The binder covers a surface of helices and loops on a bacterial methylated-DNA-[protein]-cysteine S-methyltransferase DNA binding domain-containing protein. The site mixes nonpolar and charged side chains and extends to the target's C-terminus. The binder is a nanobody (VHH) of 115 residues.

Target sequence: MVSYFSNNTSLENRALQIWQVLIGFSYDRKITTYGEIADILGYKGAGTMDRQLGHILHFCSQNKLPPLSVLVVNAETGLPGDGFDSIGDLHKSREKVFNYDWFNLMPPTPEQFAQSWSVAEENDFNI

Starting binder: QVQLVESGGALVQPGGSLRLSCAASGFEDVVFGMRWYRQAPGKEREWVAGMNLFFGRISYEDSVKGRFTISRDDARNTVYLQMNSLKPEDTAVYYCNVEGIDEYWGQGTQVTVSS

Computed backbone of the complex, before any changes:
């Protein structure tokens, strides 16, 4: 019996759905937008995927993986999130993402994403 | 070489104000979180305020909400914690925390609120 993401719409399931697209984009060294992801996955509008991308971000951070979520930018600013302005070098961080062998990594489960989000929430790092 | 340097801790009377600073330097990779924690004598370290740099979000622990404000300078290398209406229970060593691919802690700055 197969399962569908359309029947499993929690934040952690959506994080896995987005992860699958982003690791392919990493292989192609592609920066993408919220709108493009929404179009590919059939989401209504570009809206906010911030919490779903946050699940991916926290999972990567807590497991010392490159920050996969920085591949997704706001089309108006060209930057991640809501006009991301951080210490450090975004280009160098993206190079680490592009150079990581994501296809050798077993994909995280929704439960692992949820656990990473819960840890970040306990530290009030979310939203 | 990554460095986090806290400053601004002092002895103040209840109801007073302080501004803590955390100067960050030497980061190669982007960071996603800049936070303040505190640890009172005999207690566990607790989160106070945080700035999620990826999503542009700021949050506070309930007991400091409305009294404390986290912010950054225009150069984005320094994080501040403006602490108003200070209470004796705010007495603690305050720590800066920065997280990206790795996590970094400052050495702490002592805040003492004494009547």
């Amino acid at each position: 019996m197969v399962s569908y993401f359309s029947n499993n719409t929690s934040l952690e399931n959506r994080a896995l759905q987005i992860w699958q697209v982003l690791i392919g984009f990493s292989y192609d060294r592609k920066i993408t937008t919220y709108g493009e992801i929404a179009d590919i996955l059939g989401y209504k509008g570009a809206g906010t995927m911030d919490r779903q991308l946050g699940h991916i971000l926290h999972f990567c951070s807590q497991n010392k993986l490159p920050p996969l979520s920085v591949l997704v930018v706001n089309a108006e600013t060209g930057l991640p999130g809501d006009g991301f302005d951080s210490i450090g070098d975004l280009h160098k961080s993206r190079e680490k993402v592009f150079n990581y062998d994501w296809f050798n990594l077993m994909p995280p489960t929704p439960e692992q994403f949820a656990q990473s989000w819960s840890v970040a929430e306990e530290n009030d790092f979310n939203i | 070489q990554v460095q986090l340097v806290e400053s601004g801790g002092a002895l103040v009377q209840p109801g007073g104000s302080l501004r803590l600073s955390c100067a960050a330097s030497g980061f190669e990779d982007v960071v996603f979180g800049m936070r303040w924690y505190r640890q009172a004598p005999g207690k566990e370290r607790e989160w106070v305020a945080g700035m999620n740099l990826f999503f542009g979000r700021i949050s506070y622990e309930d007991s400091v909400k409305g009294r404390f404000t986290i912010s950054r300078d225009d150069a984005r290398n320094t994080v501040y914690l403006q602490m108003n209406s200070l209470k004796p229970e705010d007495t603690a060593v305050y720590y800066c925390n920065v997280e990206g691919i790795d996590e970094y802690w400052g050495q702490g700055t002592q805040v003492t609120v004494s009547s």

All structures and binding outcomes here are computed predictions, not measurements. Numbering runs sequentially along each chain and follows no antibody scheme. Each design is made from the baseline, the best design so far, and compared with it.

The first design has V to Y at position 31 in CDR1 and D to E at position 102 in CDR3. Binder V31 rests on target I87 and makes backbone hydrogen bonds to S86 and I87, while binder D102 forms a salt bridge with target K64. The variant is predicted to be the weaker binder, and the baseline stays. Both new residues only graze the target. The tyrosine may be too bulky for the loop and the glutamate poorly placed for the bridge, but their effects cannot be separated.

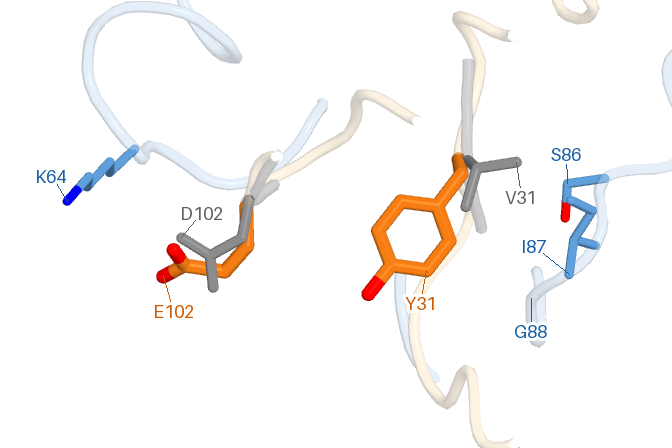
V to Y at position 31 and D to E at position 102, with old side chains gray, new ones orange and target K64, S86, I87 and G88 blue. Dashes in these pictures mark polar contacts in a single prediction; the text follows the consensus of the predictions, so the two can differ.

The next design has G to F at position 33 in CDR1 and E to Q at position 99 in CDR3. Binder G33 hardly reaches target F125, and binder E99 hydrogen-bonds to target S61. The variant gains predicted affinity and becomes the baseline. F33 lies against target H58 and Q99 bonds to the backbone of target S61, though the bridge to target K64 is lost. The ring plausibly fills space that glycine leaves empty, but either mutation could carry the gain.

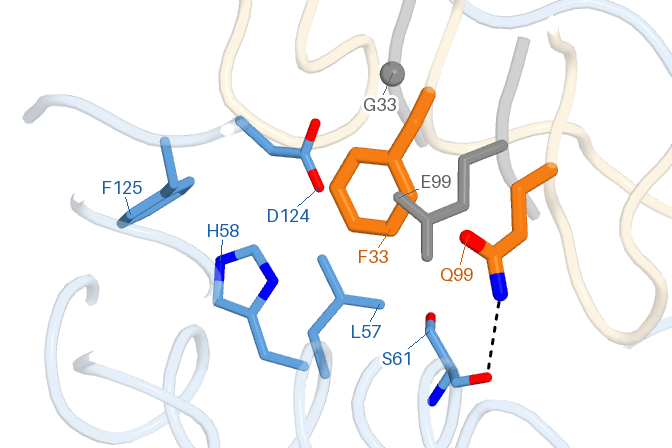
G to F at position 33 and E to Q at position 99, with target L57, H58, S61 and F125.

F to K at position 32 in CDR1 comes with F to P at position 54 in CDR2. Both rings touch target L57 and V70. F32 also meets target P67, and F54 meets target S69, P80, G81 and F84. The pair appears to impair modelled binding severely and is dropped. The model cannot place the variant reliably. A charge and a proline are probably poor substitutes for two rings sharing a nonpolar patch.

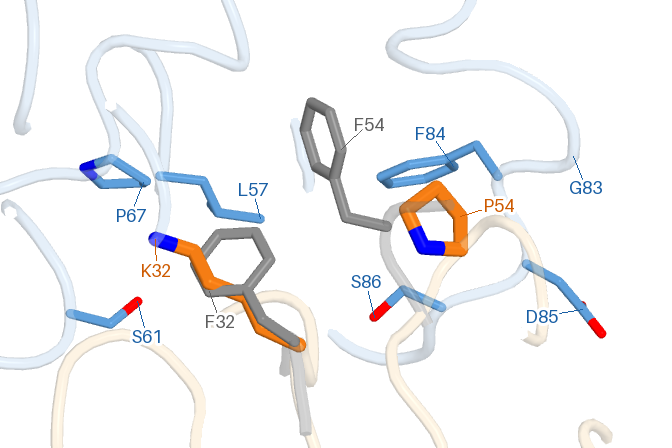
F to K at position 32 and F to P at position 54, laid onto the earlier pose near target L57, P67 and F84.

I to M at position 101 changes a CDR3 residue lying against target K64, P66 and P67. The model says this strengthens the interface, and the mutation joins the baseline. M101 keeps target K64 and P66 and trades P67 for L65. An unbranched, flexible side chain may follow this loop more closely.

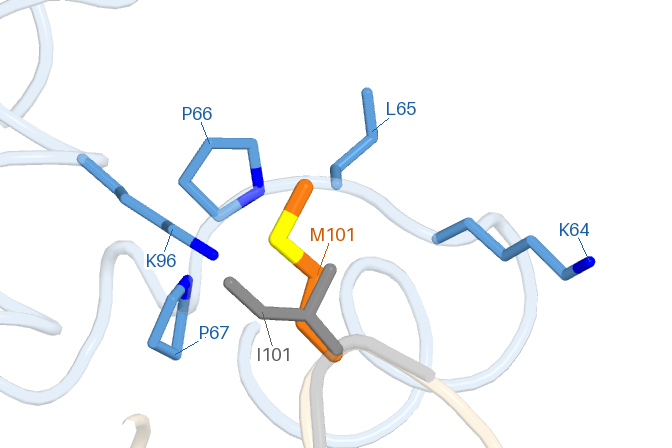
I to M at position 101, with target K64, L65, P66 and P67.

D to R at position 29 and V to T at position 31 both fall in CDR1. Binder D29 forms a salt bridge with target K96, and binder V31 holds target S86 and I87. Assuming the binder acquires both, the complex is expected to be far less stable, so neither is kept. No dependable pose emerges. Arginine would face a like charge, a likely cause, though the more polar threonine could contribute.

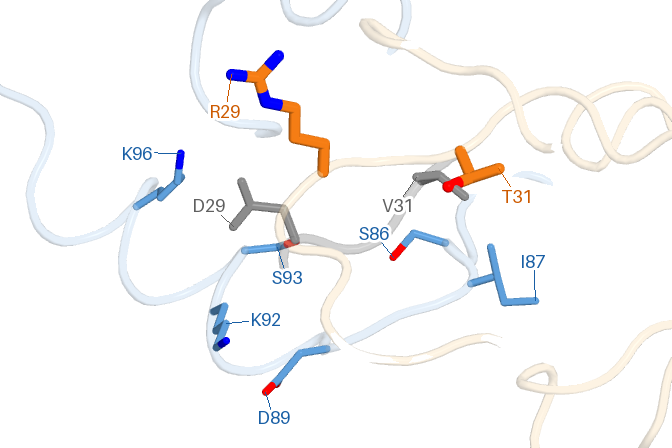
D to R at position 29 and V to T at position 31, with target S86, I87 and K96.

F to T at position 55 in CDR2 is paired with G to S at position 100 in CDR3. Binder F55 spans target D50, L53, G54, G81 and I127, while binder G100 just brushes target S61. With these mutations, the modelled complex seems much more loosely bound, and the baseline stands. T55 retains only target D50, and S100 remains marginal. Losing the ring's broad coverage is the likelier cause, although neither mutation is tested alone.

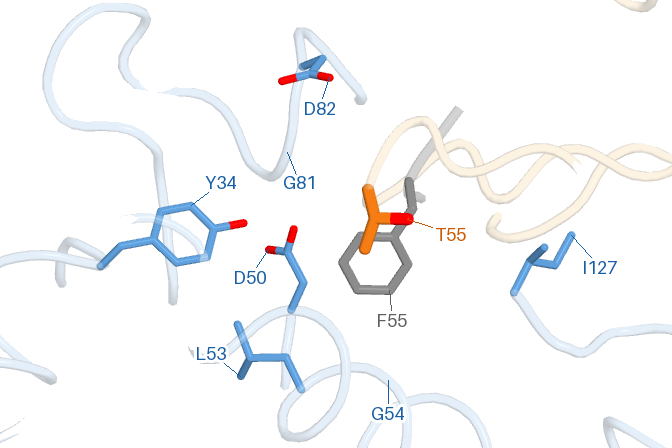
F to T at position 55, with target D50, L53, G54, G81 and I127.

The variant with F to I at position 54 replaces the ring seated among target L57, S69, V70, P80, G81 and F84. It is predicted to be a much weaker binder and is set aside. Of those partners, I54 reaches only L57. Nonpolar character alone seems insufficient in a pocket that suits a large, flat side chain.

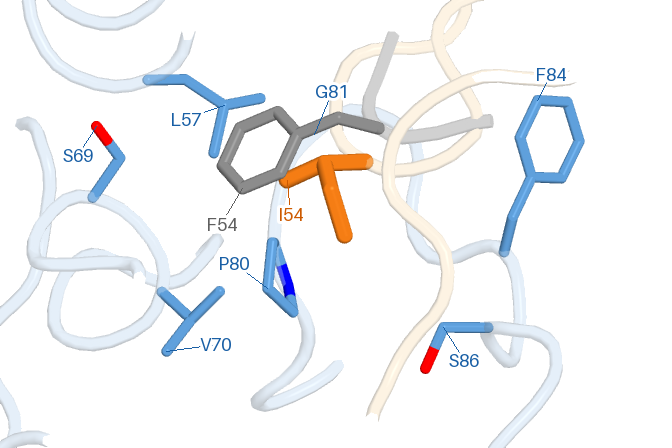
F to I at position 54, with target L57, S69, V70, P80, G81 and F84.

F to M at position 33 comes with S to D at position 59 in CDR2. Binder F33 now contacts target L57 and H58, while binder S59 skims target D124 and F125. The variant loses a great deal of predicted affinity and is dropped. The binder shifts on the site, with M33 against target F125 and D59 against target I127. Losing the ring may release the helix, and the new acid may be unwelcome near target D124.

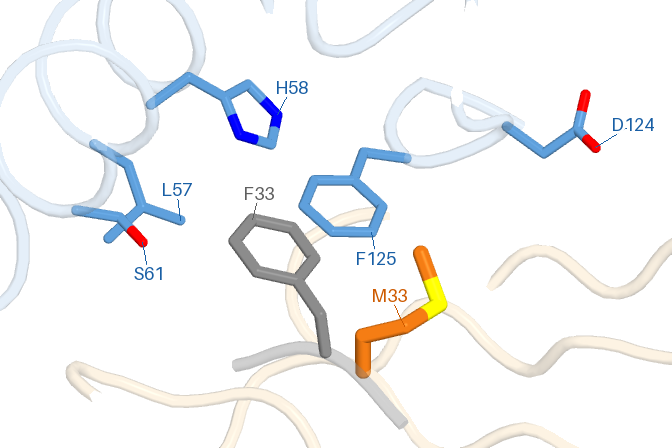
F to M at position 33, with target L57, H58 and F125.

V to L at position 31 alters the residue that leans on target I87 and bonds through its backbone to target S86 and I87. It appears to have no real effect on predicted binding, so valine stays. L31 makes the same contacts, suggesting that a slightly larger aliphatic side chain fits without disturbing the backbone pairing.

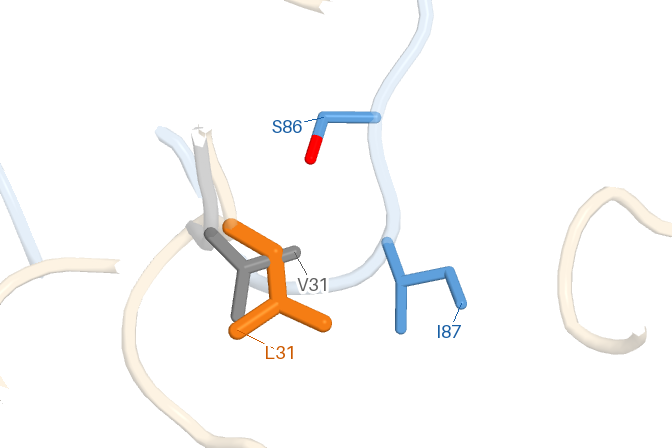
V to L at position 31, with target S86 and I87.

I to Y at position 58 changes a CDR2 residue with no lasting target contact. The model says this weakens the interface, and it is not kept. Y58 does not engage the target either, but hydrogen bonds from binder V31 to target S86 and from binder R72 to target D85 disappear. The effect is presumably indirect, and the contacts do not show how it arises.

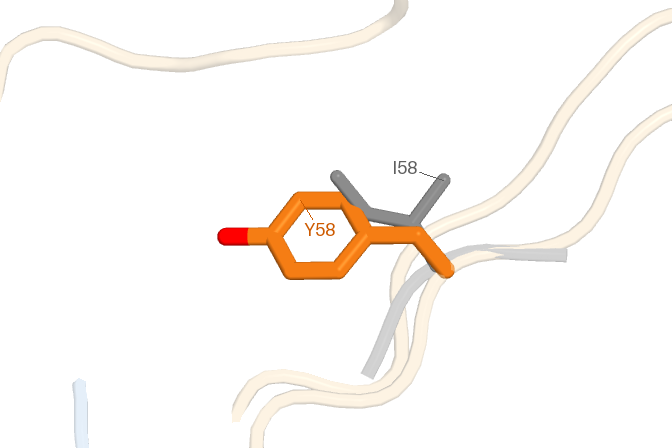
I to Y at position 58, with no target residue close enough to draw.

R to W at position 57 replaces a CDR2 residue at the fringe of target N126 and I127. Assuming the binder acquires it, the complex is expected to be about as stable as before, and the baseline is unchanged. W57 settles against target F125, while binder F54 loses target F84 and binder F55 loses target I127. The gains and losses may cancel.

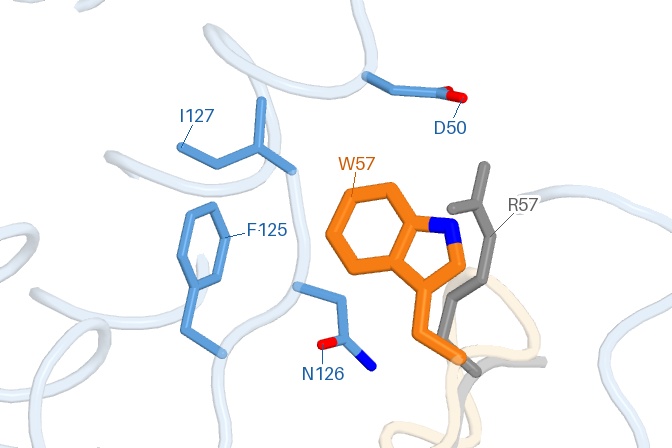
R to W at position 57, with target F125, N126 and I127.

D to S at position 102 removes an acid that by now only grazes target K64. With it, the modelled complex seems just as tightly bound, and aspartate stays. S102 has no persistent partner, which suggests that this position contributes little in the current baseline.

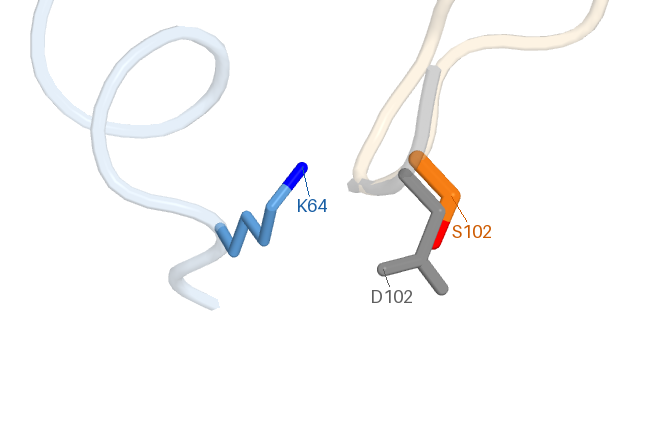
D to S at position 102, with target K64.

The variant with M to D at position 34 changes a CDR1 residue touching target I87. It is predicted to be by far the weaker binder and is discarded. Its placement on the target is uncertain. A charge would suit isoleucine poorly, and because this position usually points into a nanobody's core, aspartate may also unsettle the loop.

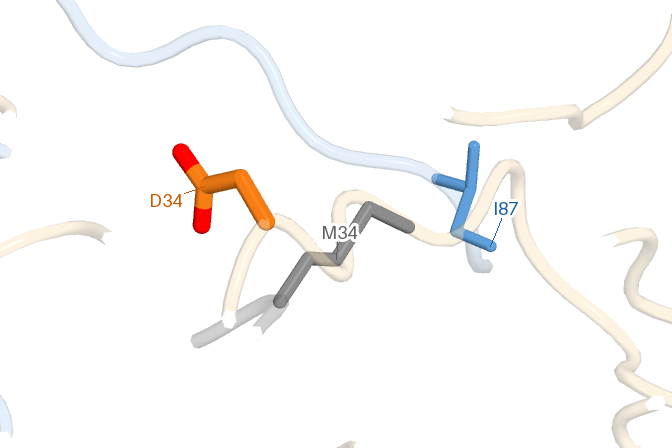
M to D at position 34, laid onto the earlier pose beside target I87.

G to K at position 56 adds a side chain where CDR2 scarcely meets target G83. The variant gains predicted affinity and becomes the baseline. K56 lies along target D82 and G83 and hydrogen-bonds to the G83 backbone. Its reach probably helps secure this loop, and its charge may suit the acidic surroundings, although no salt bridge is seen.

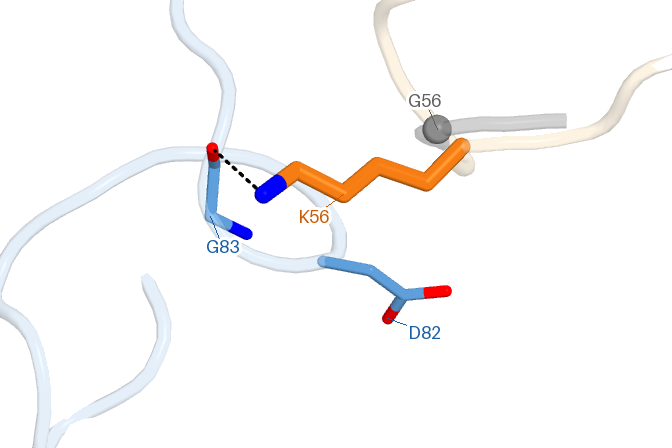
G to K at position 56, with target D82 and G83.

F to I at position 54 is now made with K56 present. Binder F54 touches target L57, S69, V70, P80, G81 and F84 and shares a backbone hydrogen bond with target D82. The mutation appears to impair predicted binding and is dropped. I54 keeps that bond but, of the other partners, only P80 and F84. The penalty is smaller than before, perhaps because binder K56 steadies the loop, yet isoleucine still seems to underfill the pocket.

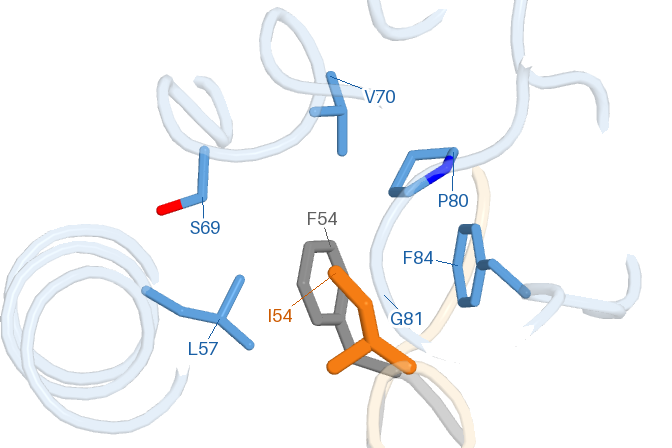
F to I at position 54, with target L57, S69, V70, P80, G81 and F84.

V to H at position 30 changes a CDR1 residue nestled among target F84, D89 and L90, its backbone bonded to target S93. The model says this greatly weakens the interface, so valine stays. H30 keeps those contacts and adds hydrogen bonds to target S86, D89 and L90, so the contacts do not explain the loss. Burying a larger polar ring may cost more than the new bonds return.

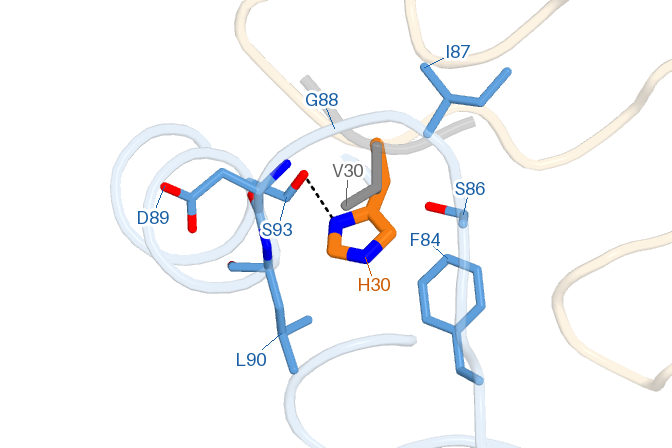
V to H at position 30, with target F84, S86, D89, L90 and S93.

F to L at position 33 replaces the ring lying against target L57 and H58. Assuming the binder acquires it, the complex is expected to be much less stable, and the baseline holds. L33 contacts target F125 instead, as methionine does. This single mutation supports the idea that the aromatic ring is needed to engage the helix.

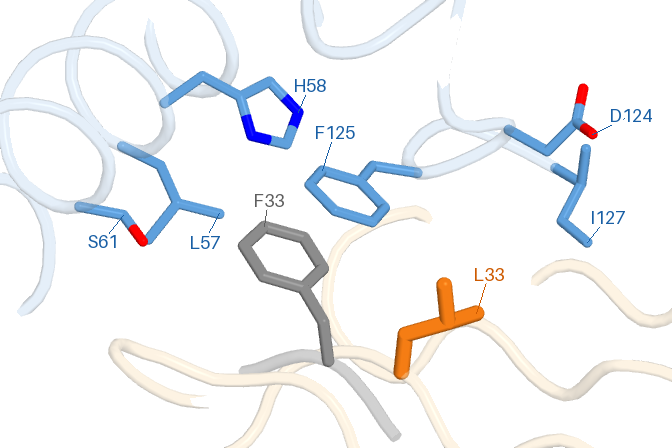
F to L at position 33, with target L57, H58 and F125.

I to L at position 58 alters a residue with no regular partner on the target. With it, the modelled complex seems just as tightly bound, and isoleucine stays. L58 also remains out of steady contact. The position appears to accept a similar aliphatic residue more readily than a bulky tyrosine.

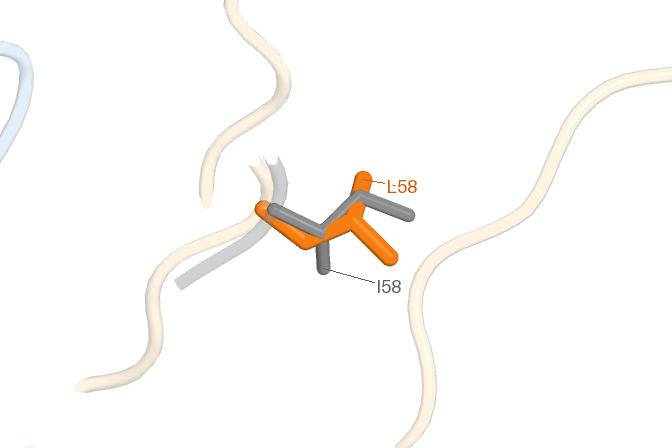
I to L at position 58, with no target residue close enough to draw.

The best design carries G to F at position 33, G to K at position 56, E to Q at position 99 and I to M at position 101. It is predicted to bind far better than the starting binder, and its interface is modelled with confidence.

Final binder: QVQLVESGGALVQPGGSLRLSCAASGFEDVVFFMRWYRQAPGKEREWVAGMNLFFKRISYEDSVKGRFTISRDDARNTVYLQMNSLKPEDTAVYYCNVQGMDEYWGQGTQVTVSS

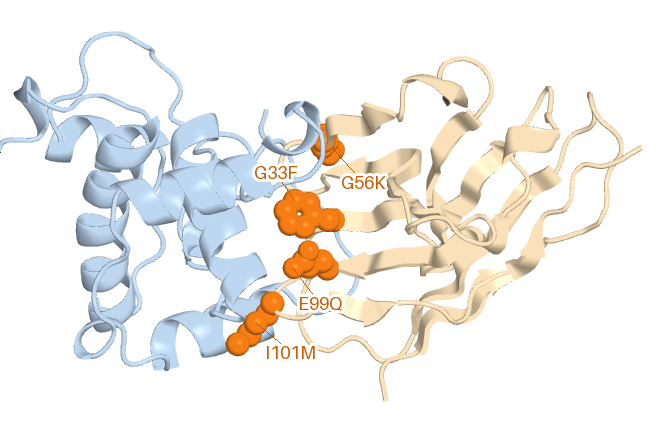
The whole final complex, with the target pale blue, the binder pale orange and side chains that differ from the start as orange spheres.

Against this target, the predictions favor an aromatic core on the binder. F32 and F54 share the nonpolar patch around target L57, V70 and F84, F33 covers target L57 and H58, and F55 covers target D50, L53 and G54. The evidence is clearest at binder positions 33 and 54, where single aliphatic replacements lose predicted affinity. Positions 32 and 55 are tested only in paired mutations.

Around that core, the predictions favor compact, nonpolar V30, valine or leucine at 31 with its backbone paired to the target loop, and methionine at 34. They also favor lysine at 56 beside target D82 and G83, flexible methionine at 101 along target K64 to P66, and probably an acid at 29 opposite target K96. Binder Q99 bonds to target S61, but its own contribution is unresolved. Binder positions 57, 58 and 102 tolerate tryptophan, leucine and serine respectively, without predicted gain. The changes to avoid are shrinking the core rings, putting charged or bulky polar residues against nonpolar target surface, and placing tyrosine at 58. Extra hydrogen bonds alone do not ensure better predicted binding.